Researcher: The target is the archaeal signal recognition particle 19 kDa protein: MGHGDDMVIWLANIDAARSRSEGRKLAKGVSLKGPQLKELSKAAHNIGLQSQRESEKKYPKDRANTDAPLDGRITVTKKYSKSKTLKLLADEVRRLRKEKSDQ
The starting nanobody, numbered sequentially along its chain, is: QVQLVESGGGLVQAGDSLRLSCAASGRTSDIRRMAWFRQAPGKEREFVAAILLIISVAYYADSVRGRFTISKDNAKNTVNLRMNSLKSEDTAIYYCAASLSYRLNGLKPPEQYDYWGQGTQVTVSS

Here is the predicted structure of the unmutated complex.
């Protein structure tokens, strides 16, 4: 159950495949190709935020488009601005992806 | 392979200001956090301040909050500690530290940092 202090992060907000009009809120070069809710949740945990996944939520601008995917969202503890939170999440996901590939 | 070099230490009088710098070299693009610790004679190394580099958010020990400022500068691989209103109890060797991850265990334990400088002496006389 979220408090009034929770922040919503949509996959669309950090998806390099989306335009800004489609919901991206980070520059394309620092956004993620193919972001997944489970890696966002792990990244949130690693940067010290509590989170809850809502995988069956549709991004608001996609709701009129029946072909748009159900990308989902997480809610996280409100600790930084949304812009800073997105930067940290994306950077931590990139770090986790690099860690997996360094076998 | 990150090397850290502190500079800017010295002898000052109580009430003075001093600016420490920490220059990082090597594989600096992987650094996520930088911090200052200090160690007075006969005491354990204690946390002073830390900064999350990508978002420039700073954290401070209670004993220095409001007097010290940690920041990164436009030289990219340098983190500074501006120390205002210095007190005799600020006398210590100041160490720069760096971590390659954000880590859940917080910012204060020294074991959360992967690389350390050699330290720079700050002496505050009354």
């Amino acid at each position: 159950m979220g408090h009034g202090d929770d922040m919503v992060i949509w996959l669309a907000n950090i998806d390099a495949a989306r335009s800004r009009s489609e919901g991206r809120k980070l520059a394309k070069g620092v956004s993620l190709k193919g972001p997944q809710l489970k890696e966002l949740s792990k990244a949130a945990h690693n940067i010290g935020l509590q989170s809850q996944r809502e995988s069956e939520k549709k991004y608001p601008k996609d709701r009129a488009n029946t072909d748009a995917p159900l990308d989902g969202r997480i809610t996280v503890t409100k600790k930084y601005s949304k812009s800073k939170t997105l930067k940290l999440l994306a950077d931590e996901v990139r770090r986790l992806r690099k860690e997996k590939s360094d076998q | 392979q990150v090397q850290l070099v502190e500079s800017g230490g010295g002898l000052v009088q109580a009430g003075d200001s001093l600016r420490l710098s920490c220059a990082a070299s090597g594989r600096t693009s992987d650094i996520r956090r930088m911090a200052w610790f200090r160690q007075a004679p006969g005491k354990e190394r204690e946390f002073v301040a830390a900064i999350l580099l990508i978002i420039s958010v700073a954290y401070y020990a209670d004993s220095v909050r409001g007097r010290f400022t940690i920041s990164k500068d436009n030289a990219k691989n340098t983190v500074n500690l501006r120390m205002n209103s210095l007190k005799s109890e600020d006398t210590a060797i100041y160490y720069c530290a760096a971590s390659l991850s954000y880590r859940l265990n917080g910012l204060k334990p020294p074991e959360q940092y992967d690389y350390w400088g050699q330290g720079t002496q700050v002496t505050v006389s009354s």

Modeller: All structures and outcomes here come from computer predictions, with nothing measured in an assay.

Researcher: What happens with R32Y in the nanobody's CDR1 together with Y102H in CDR3?

Modeller: The pair is predicted to impair binding severely. In the starting design, R32 forms a salt bridge with the target's D91 and lies against R95, while Y102 hydrogen-bonds to D91 and contacts I47, L88 and E92. The variant has no reliable pose. Altering both partners of D91 may be too much, but their effects can't be separated. The starting design remains the reference.

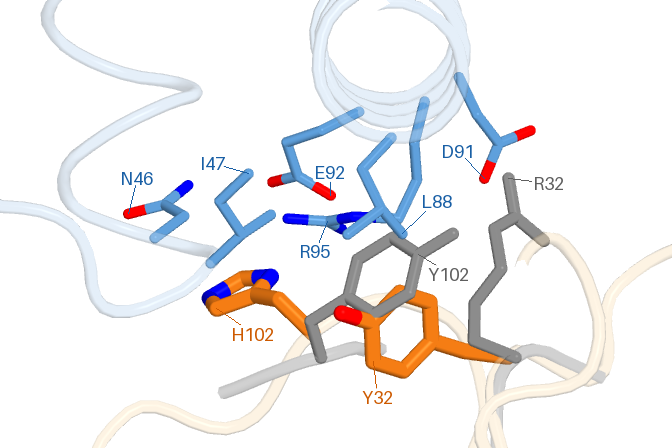
Y102H and R32Y are overlaid on the reference pose near target L88, D91 and R95, with old side chains gray, new ones orange and target residues blue. In every panel, a dashed line is a polar contact in that particular model; only those that persist from model to model count as bonds in the text.

Researcher: What about V57E, in CDR2?

Modeller: Predicted affinity rises. Valine rests against the target's Y80 and K84. Glutamate keeps the Y80 contact and adds a salt bridge to K84, so matching the lysine's positive charge probably helps. This variant becomes the reference.

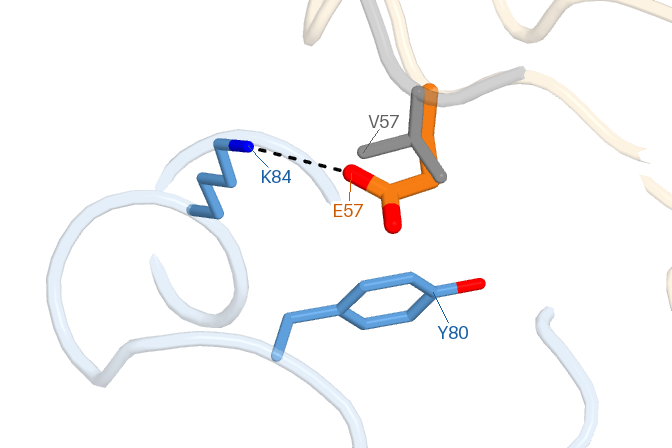
V57E is shown with target Y80 and K84.

Researcher: And Y59F, also in CDR2?

Modeller: Predicted binding is about the same. Removing the hydroxyl costs a hydrogen bond to the target's Y80, but the phenylalanine ring settles against that residue, which may compensate. The reference keeps Y59.

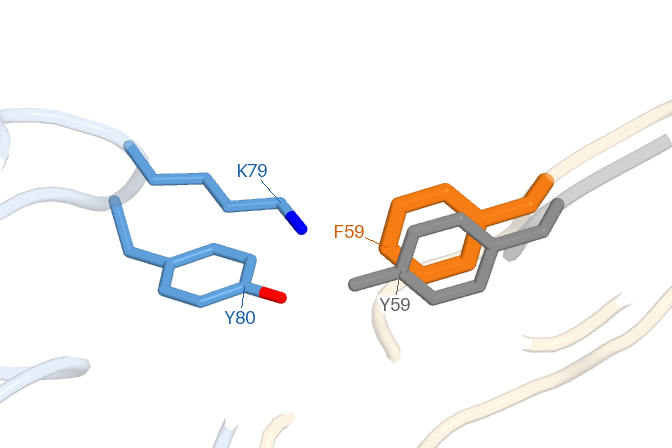
Y59F is shown with target K79 and Y80.

Researcher: How does L104F fare in CDR3?

Modeller: It makes little difference to predicted affinity. Leucine touches the target's I47, whereas the larger ring meets H45. That looks like an even trade of contacts, and the mutation isn't kept.

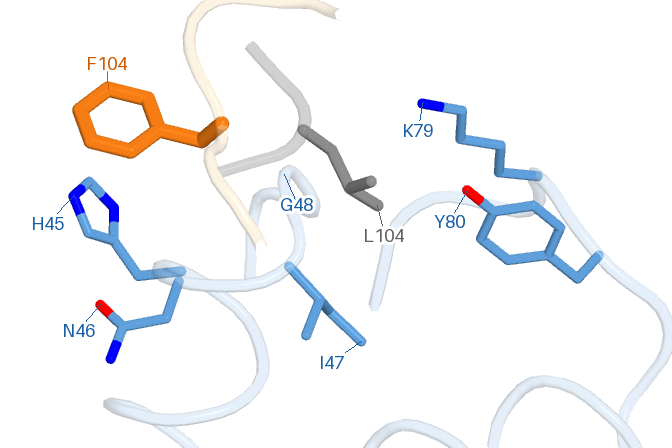
L104F is shown with target H45, N46, I47 and nearby loop residues.

Researcher: What does L52Q do in CDR2?

Modeller: This variant is expected to be a weaker binder. Leucine only grazes the target's Y80 and L88, and glutamine grazes just L88. Elsewhere, the nanobody's S101 loses contact with R95 and Y102 loses its packing against D91, although R32 gains some there. A polar amide may disturb how the loops sit beside this hydrophobic patch. L52 stays.

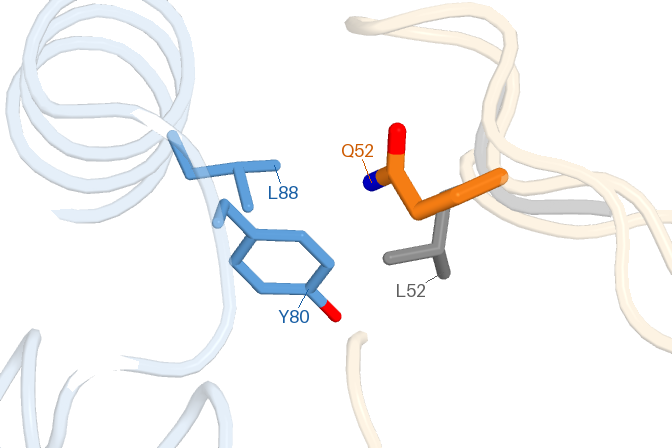
L52Q is shown with target Y80 and L88.

Researcher: Suppose R32Y is paired with I54L, in CDR2.

Modeller: Predicted affinity falls sharply. In the reference, I54 sits against the target's L88 and D91, and R32 bridges to D91. The variant cannot be placed with confidence. Both variants containing R32Y behave this way, which casts suspicion on losing the salt bridge, though neither isolates it. The reference is unchanged.

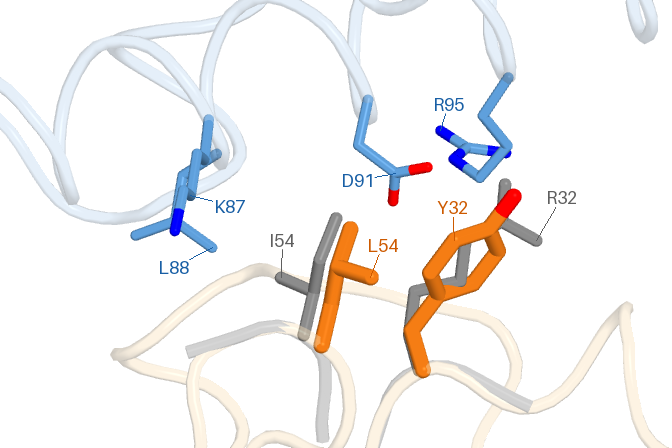
I54L and R32Y are overlaid on the reference pose beside target K87, L88, D91 and R95.

Researcher: What about R103N with N105R, both in CDR3?

Modeller: Together they leave predicted binding essentially level. The old residues merely brush the target's N46 and G48. N103 makes a backbone-to-backbone hydrogen bond with N46, and R105 hydrogen-bonds to H45, including its backbone. The contacts don't explain why these extra bonds bring no gain. Neither mutation is carried forward.

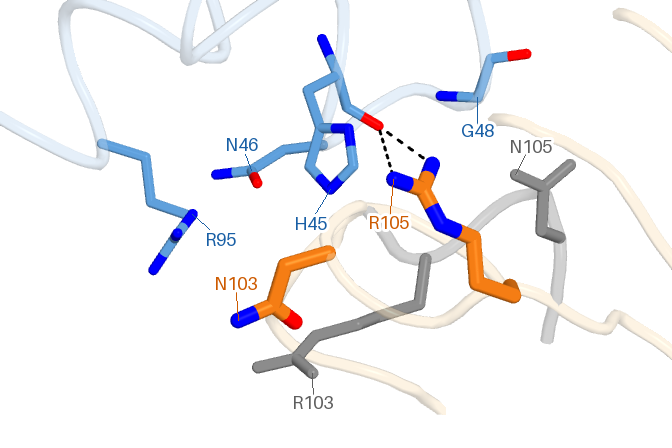
R103N and N105R are shown with target H45, N46, G48 and R95.

Researcher: And D30Y in CDR1 with I55Y in CDR2?

Modeller: That is expected to be a much weaker binder, with no dependable pose. D30 hardly reaches the target's K98 in the reference, but I55 nestles among Y80, K84, K87 and L88. A bulky tyrosine may not fit there, though D30Y could also contribute. Both are dropped.

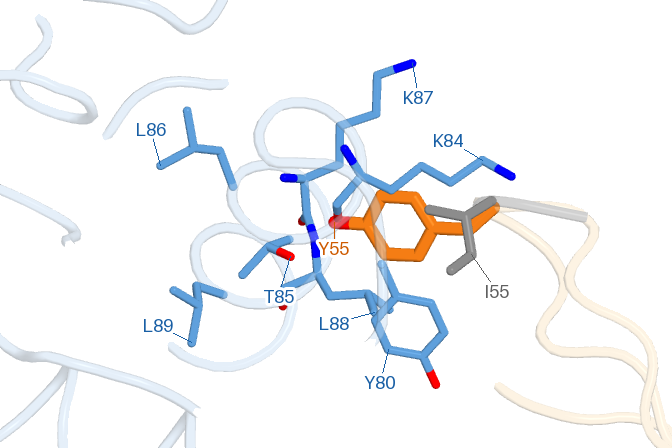
I55Y is overlaid on the reference pose near target Y80, K84, K87 and L88.

Researcher: What does I55P do alone?

Modeller: It is predicted to impair binding greatly, and the pose becomes uncertain. Isoleucine's branched hydrocarbon suits the target's Y80, L88 and the nonpolar stems of K84 and K87. Proline probably fills that space poorly, and it also constrains the loop's backbone. This single mutation shows that position 55 is sensitive, and isoleucine stays.

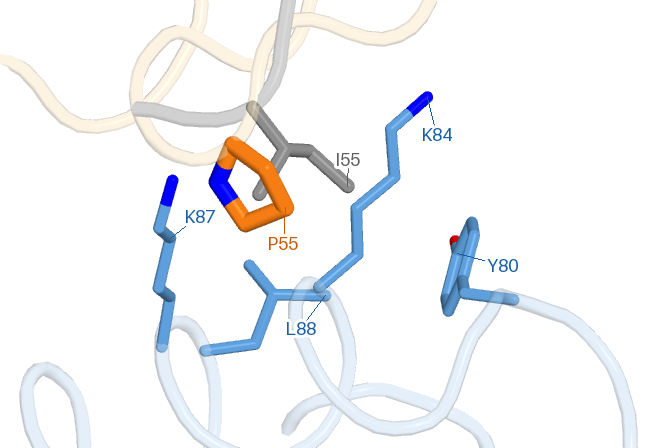
I55P is overlaid on the reference pose with target Y80, K84, K87 and L88.

Researcher: How about I54L with S101R, in CDR3?

Modeller: This pair is predicted to improve binding. Leucine keeps isoleucine's contacts with the target's L88 and D91 and also reaches K87. Arginine lies against R95, as serine does, and adds a salt bridge to E99, at the price of bringing two positive charges close. Either mutation could supply the gain, and both enter the reference. Since leucine is accommodated here, R32Y looks the likelier cause of their earlier joint result.

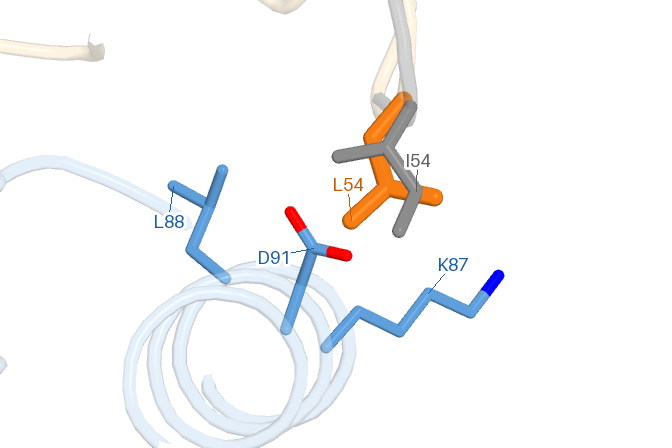
I54L is shown with target K87, L88 and D91.

Researcher: What if E57V restores the valine, alongside Q112A in CDR3?

Modeller: Predicted affinity hardly moves. Valine gives up the salt bridge to the target's K84 but still contacts both it and Y80. Position 112 has no consistent target contact with either side chain. Given the earlier gain from glutamate, its value may depend on the surrounding mutations, or Q112A may offset the loss indirectly. The reference retains E57 and Q112.

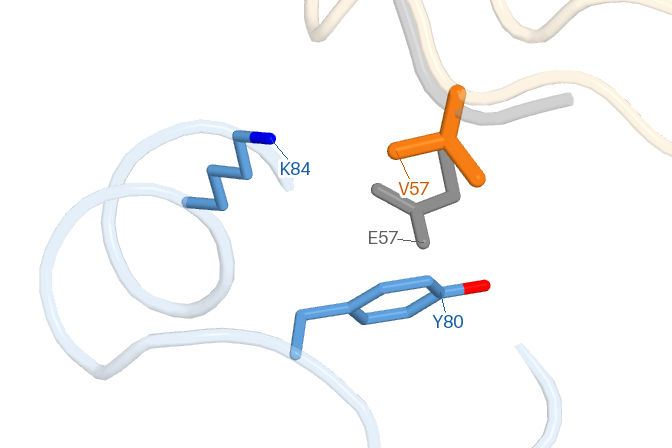
E57V is shown with target Y80 and K84.

Researcher: What comes of I55N with R101K?

Modeller: Predicted affinity drops steeply, and no trustworthy pose emerges. Asparagine puts a polar amide where I55 meets the target's Y80, K84 and L88. Lysine retains the charge of R101, but is shorter and might reach E99 less well. I suspect position 55 more, without being able to separate the two. Neither is kept.

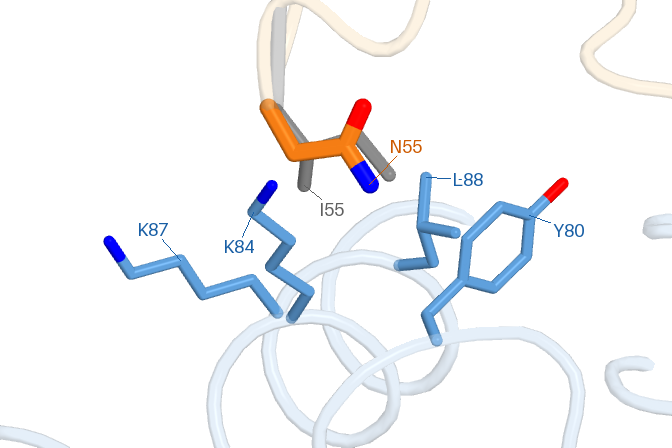
I55N is overlaid on the reference pose with target Y80, K84, K87 and L88.

Researcher: And L54R with R101K?

Modeller: A far weaker binder is expected, again without a convincing pose. L54 lies against the target's K87, L88 and D91. Arginine could in principle pair with D91, but it would also bring positive charge beside K87 and hydrophobic L88. R101K appears in both this variant and the previous one, so it can't be cleared. The reference stands.

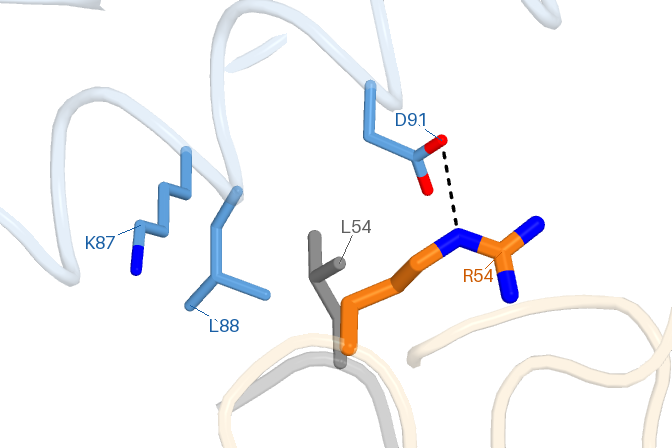
L54R is shown with target K87, L88 and D91.

Researcher: What about R27L in CDR1 with E57R?

Modeller: They are predicted to impair binding badly, leaving the pose unresolved. R27L removes a positive charge near the target's K98, which ought to be harmless electrostatically. E57R replaces the partner of K84 with a like charge. Since both glutamate and neutral valine are accommodated at 57, repulsion is a plausible cause, though it isn't isolated. Both mutations are discarded.

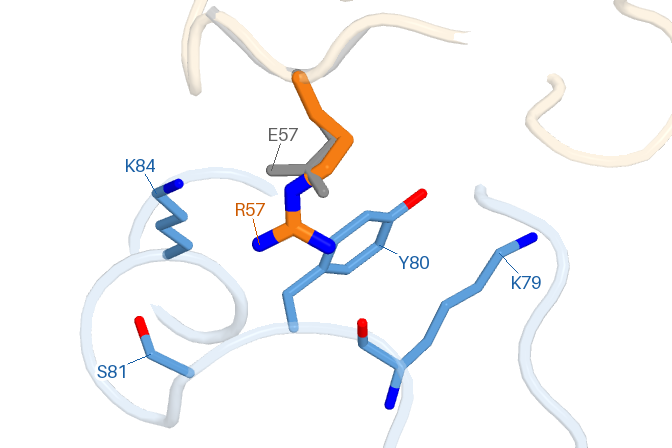
E57R is overlaid on the reference pose with target K79, Y80, S81 and K84.

Researcher: How does R101Y fare by itself?

Modeller: Binding is predicted to stay much the same. Tyrosine still lies against the target's R95, losing both the E99 salt bridge and the repulsion from R95. Those changes may cancel, so position 101 doesn't appear to require a positive charge. R101 remains in the reference.

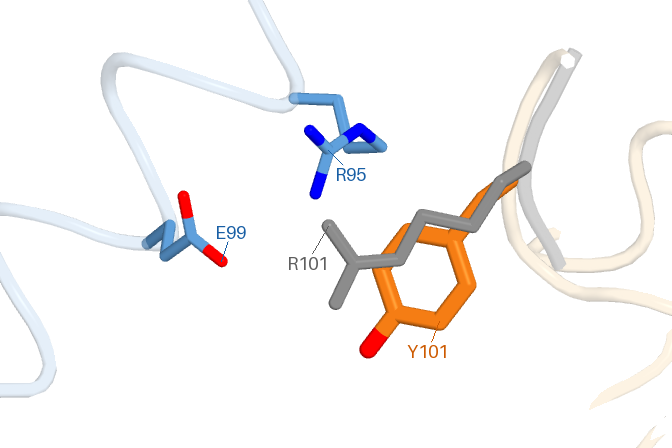
R101Y is shown with target R95 and E99.

Researcher: What happens with L54E and I55A together?

Modeller: There is a large fall in predicted affinity, and the nanobody has no reliable placement. Glutamate brings a negative charge near the target's D91 and L88, while alanine removes most of the side chain that meets Y80, K84 and L88. Both plausibly erode the same hydrophobic contact, and neither is adopted.

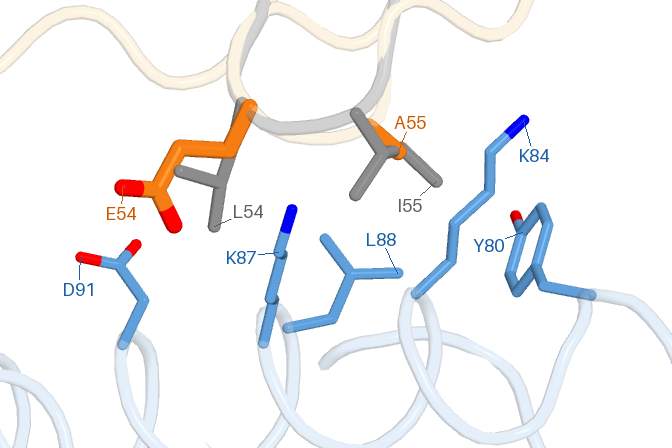
L54E and I55A are overlaid on the reference pose with target Y80, K84, K87, L88 and D91.

Researcher: And R103S with L104I, in CDR3?

Modeller: This variant is expected to be a stronger binder. Serine loses the backbone hydrogen bond that R103 makes to the target's N46 in the reference, and only skims N46 and I47. Position 104, however, goes from grazing N46 to contacting I47, G48, K79 and Y80, with a backbone-to-backbone hydrogen bond to I47. The pair seems to reseat CDR3 against the target's loops, and the smaller serine may help permit that. Both join the reference.

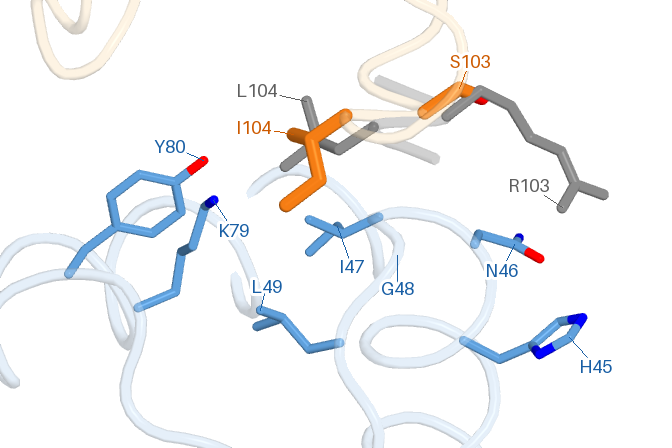
L104I and R103S are shown with target N46, I47, G48, K79 and Y80.

Researcher: What about R27K with Y102R?

Modeller: Predicted affinity is roughly unchanged. K27 has no lasting target contact, so the like-charge approach to K98 disappears. R102 gives up tyrosine's contacts with the target's I47 and L88, but turns the D91 hydrogen bond into a salt bridge and lies against E92 and the like-charged R95. Around it, the nanobody's R32 and R101 lose contact with R95, while R32, S103 and I104 gain packing on D91, I47 and L49, respectively. The gains and losses seem to balance, and the reference stays.

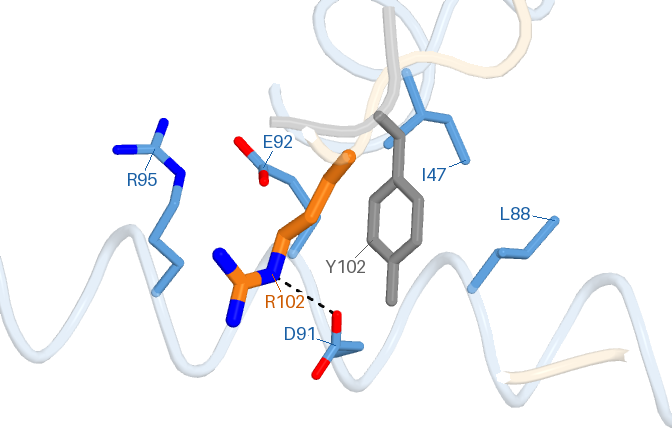
Y102R is shown with target I47, L88, D91, E92 and R95.

Researcher: Which design comes out best overall?

Modeller: The one carrying I54L, V57E, S101R, R103S and L104I. It has a confidently modelled interface and is predicted to bind far better than the starting nanobody.
Its sequence is: QVQLVESGGGLVQAGDSLRLSCAASGRTSDIRRMAWFRQAPGKEREFVAAILLLISEAYYADSVRGRFTISKDNAKNTVNLRMNSLKSEDTAIYYCAASLRYSINGLKPPEQYDYWGQGTQVTVSS

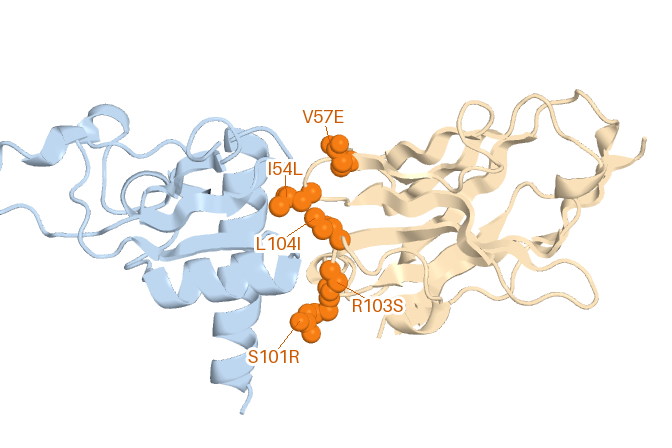
The final complex shows the target in pale blue and the nanobody in pale orange, with side chains that differ from the start as orange spheres.

Researcher: So what does this target want from a binder?

Modeller: The predictions favor medium-sized hydrophobic side chains against the target's Y80, K84, K87 and L88: isoleucine at nanobody position 55, leucine or isoleucine at 54, and leucine nearby at 52. Beside them, glutamate at 57 complements K84, although valine can serve, and either tyrosine or phenylalanine at 59 suits Y80.

They also favor keeping partners for the target's D91, with arginine at 32 and tyrosine at 102, where arginine is comparable when paired with R27K. Position 101 can meet R95 with arginine or tyrosine, and the E99 salt bridge is absent from the final model. Serine at 103 with isoleucine at 104 gives CDR3 its fit against I47, G48, K79 and Y80.

The predictions argue against proline at 55 and glutamine at 52. With less certainty, because these come from paired mutations, they argue against other replacements of I55, a charge at 54, a positive charge at 57 and tyrosine at 32.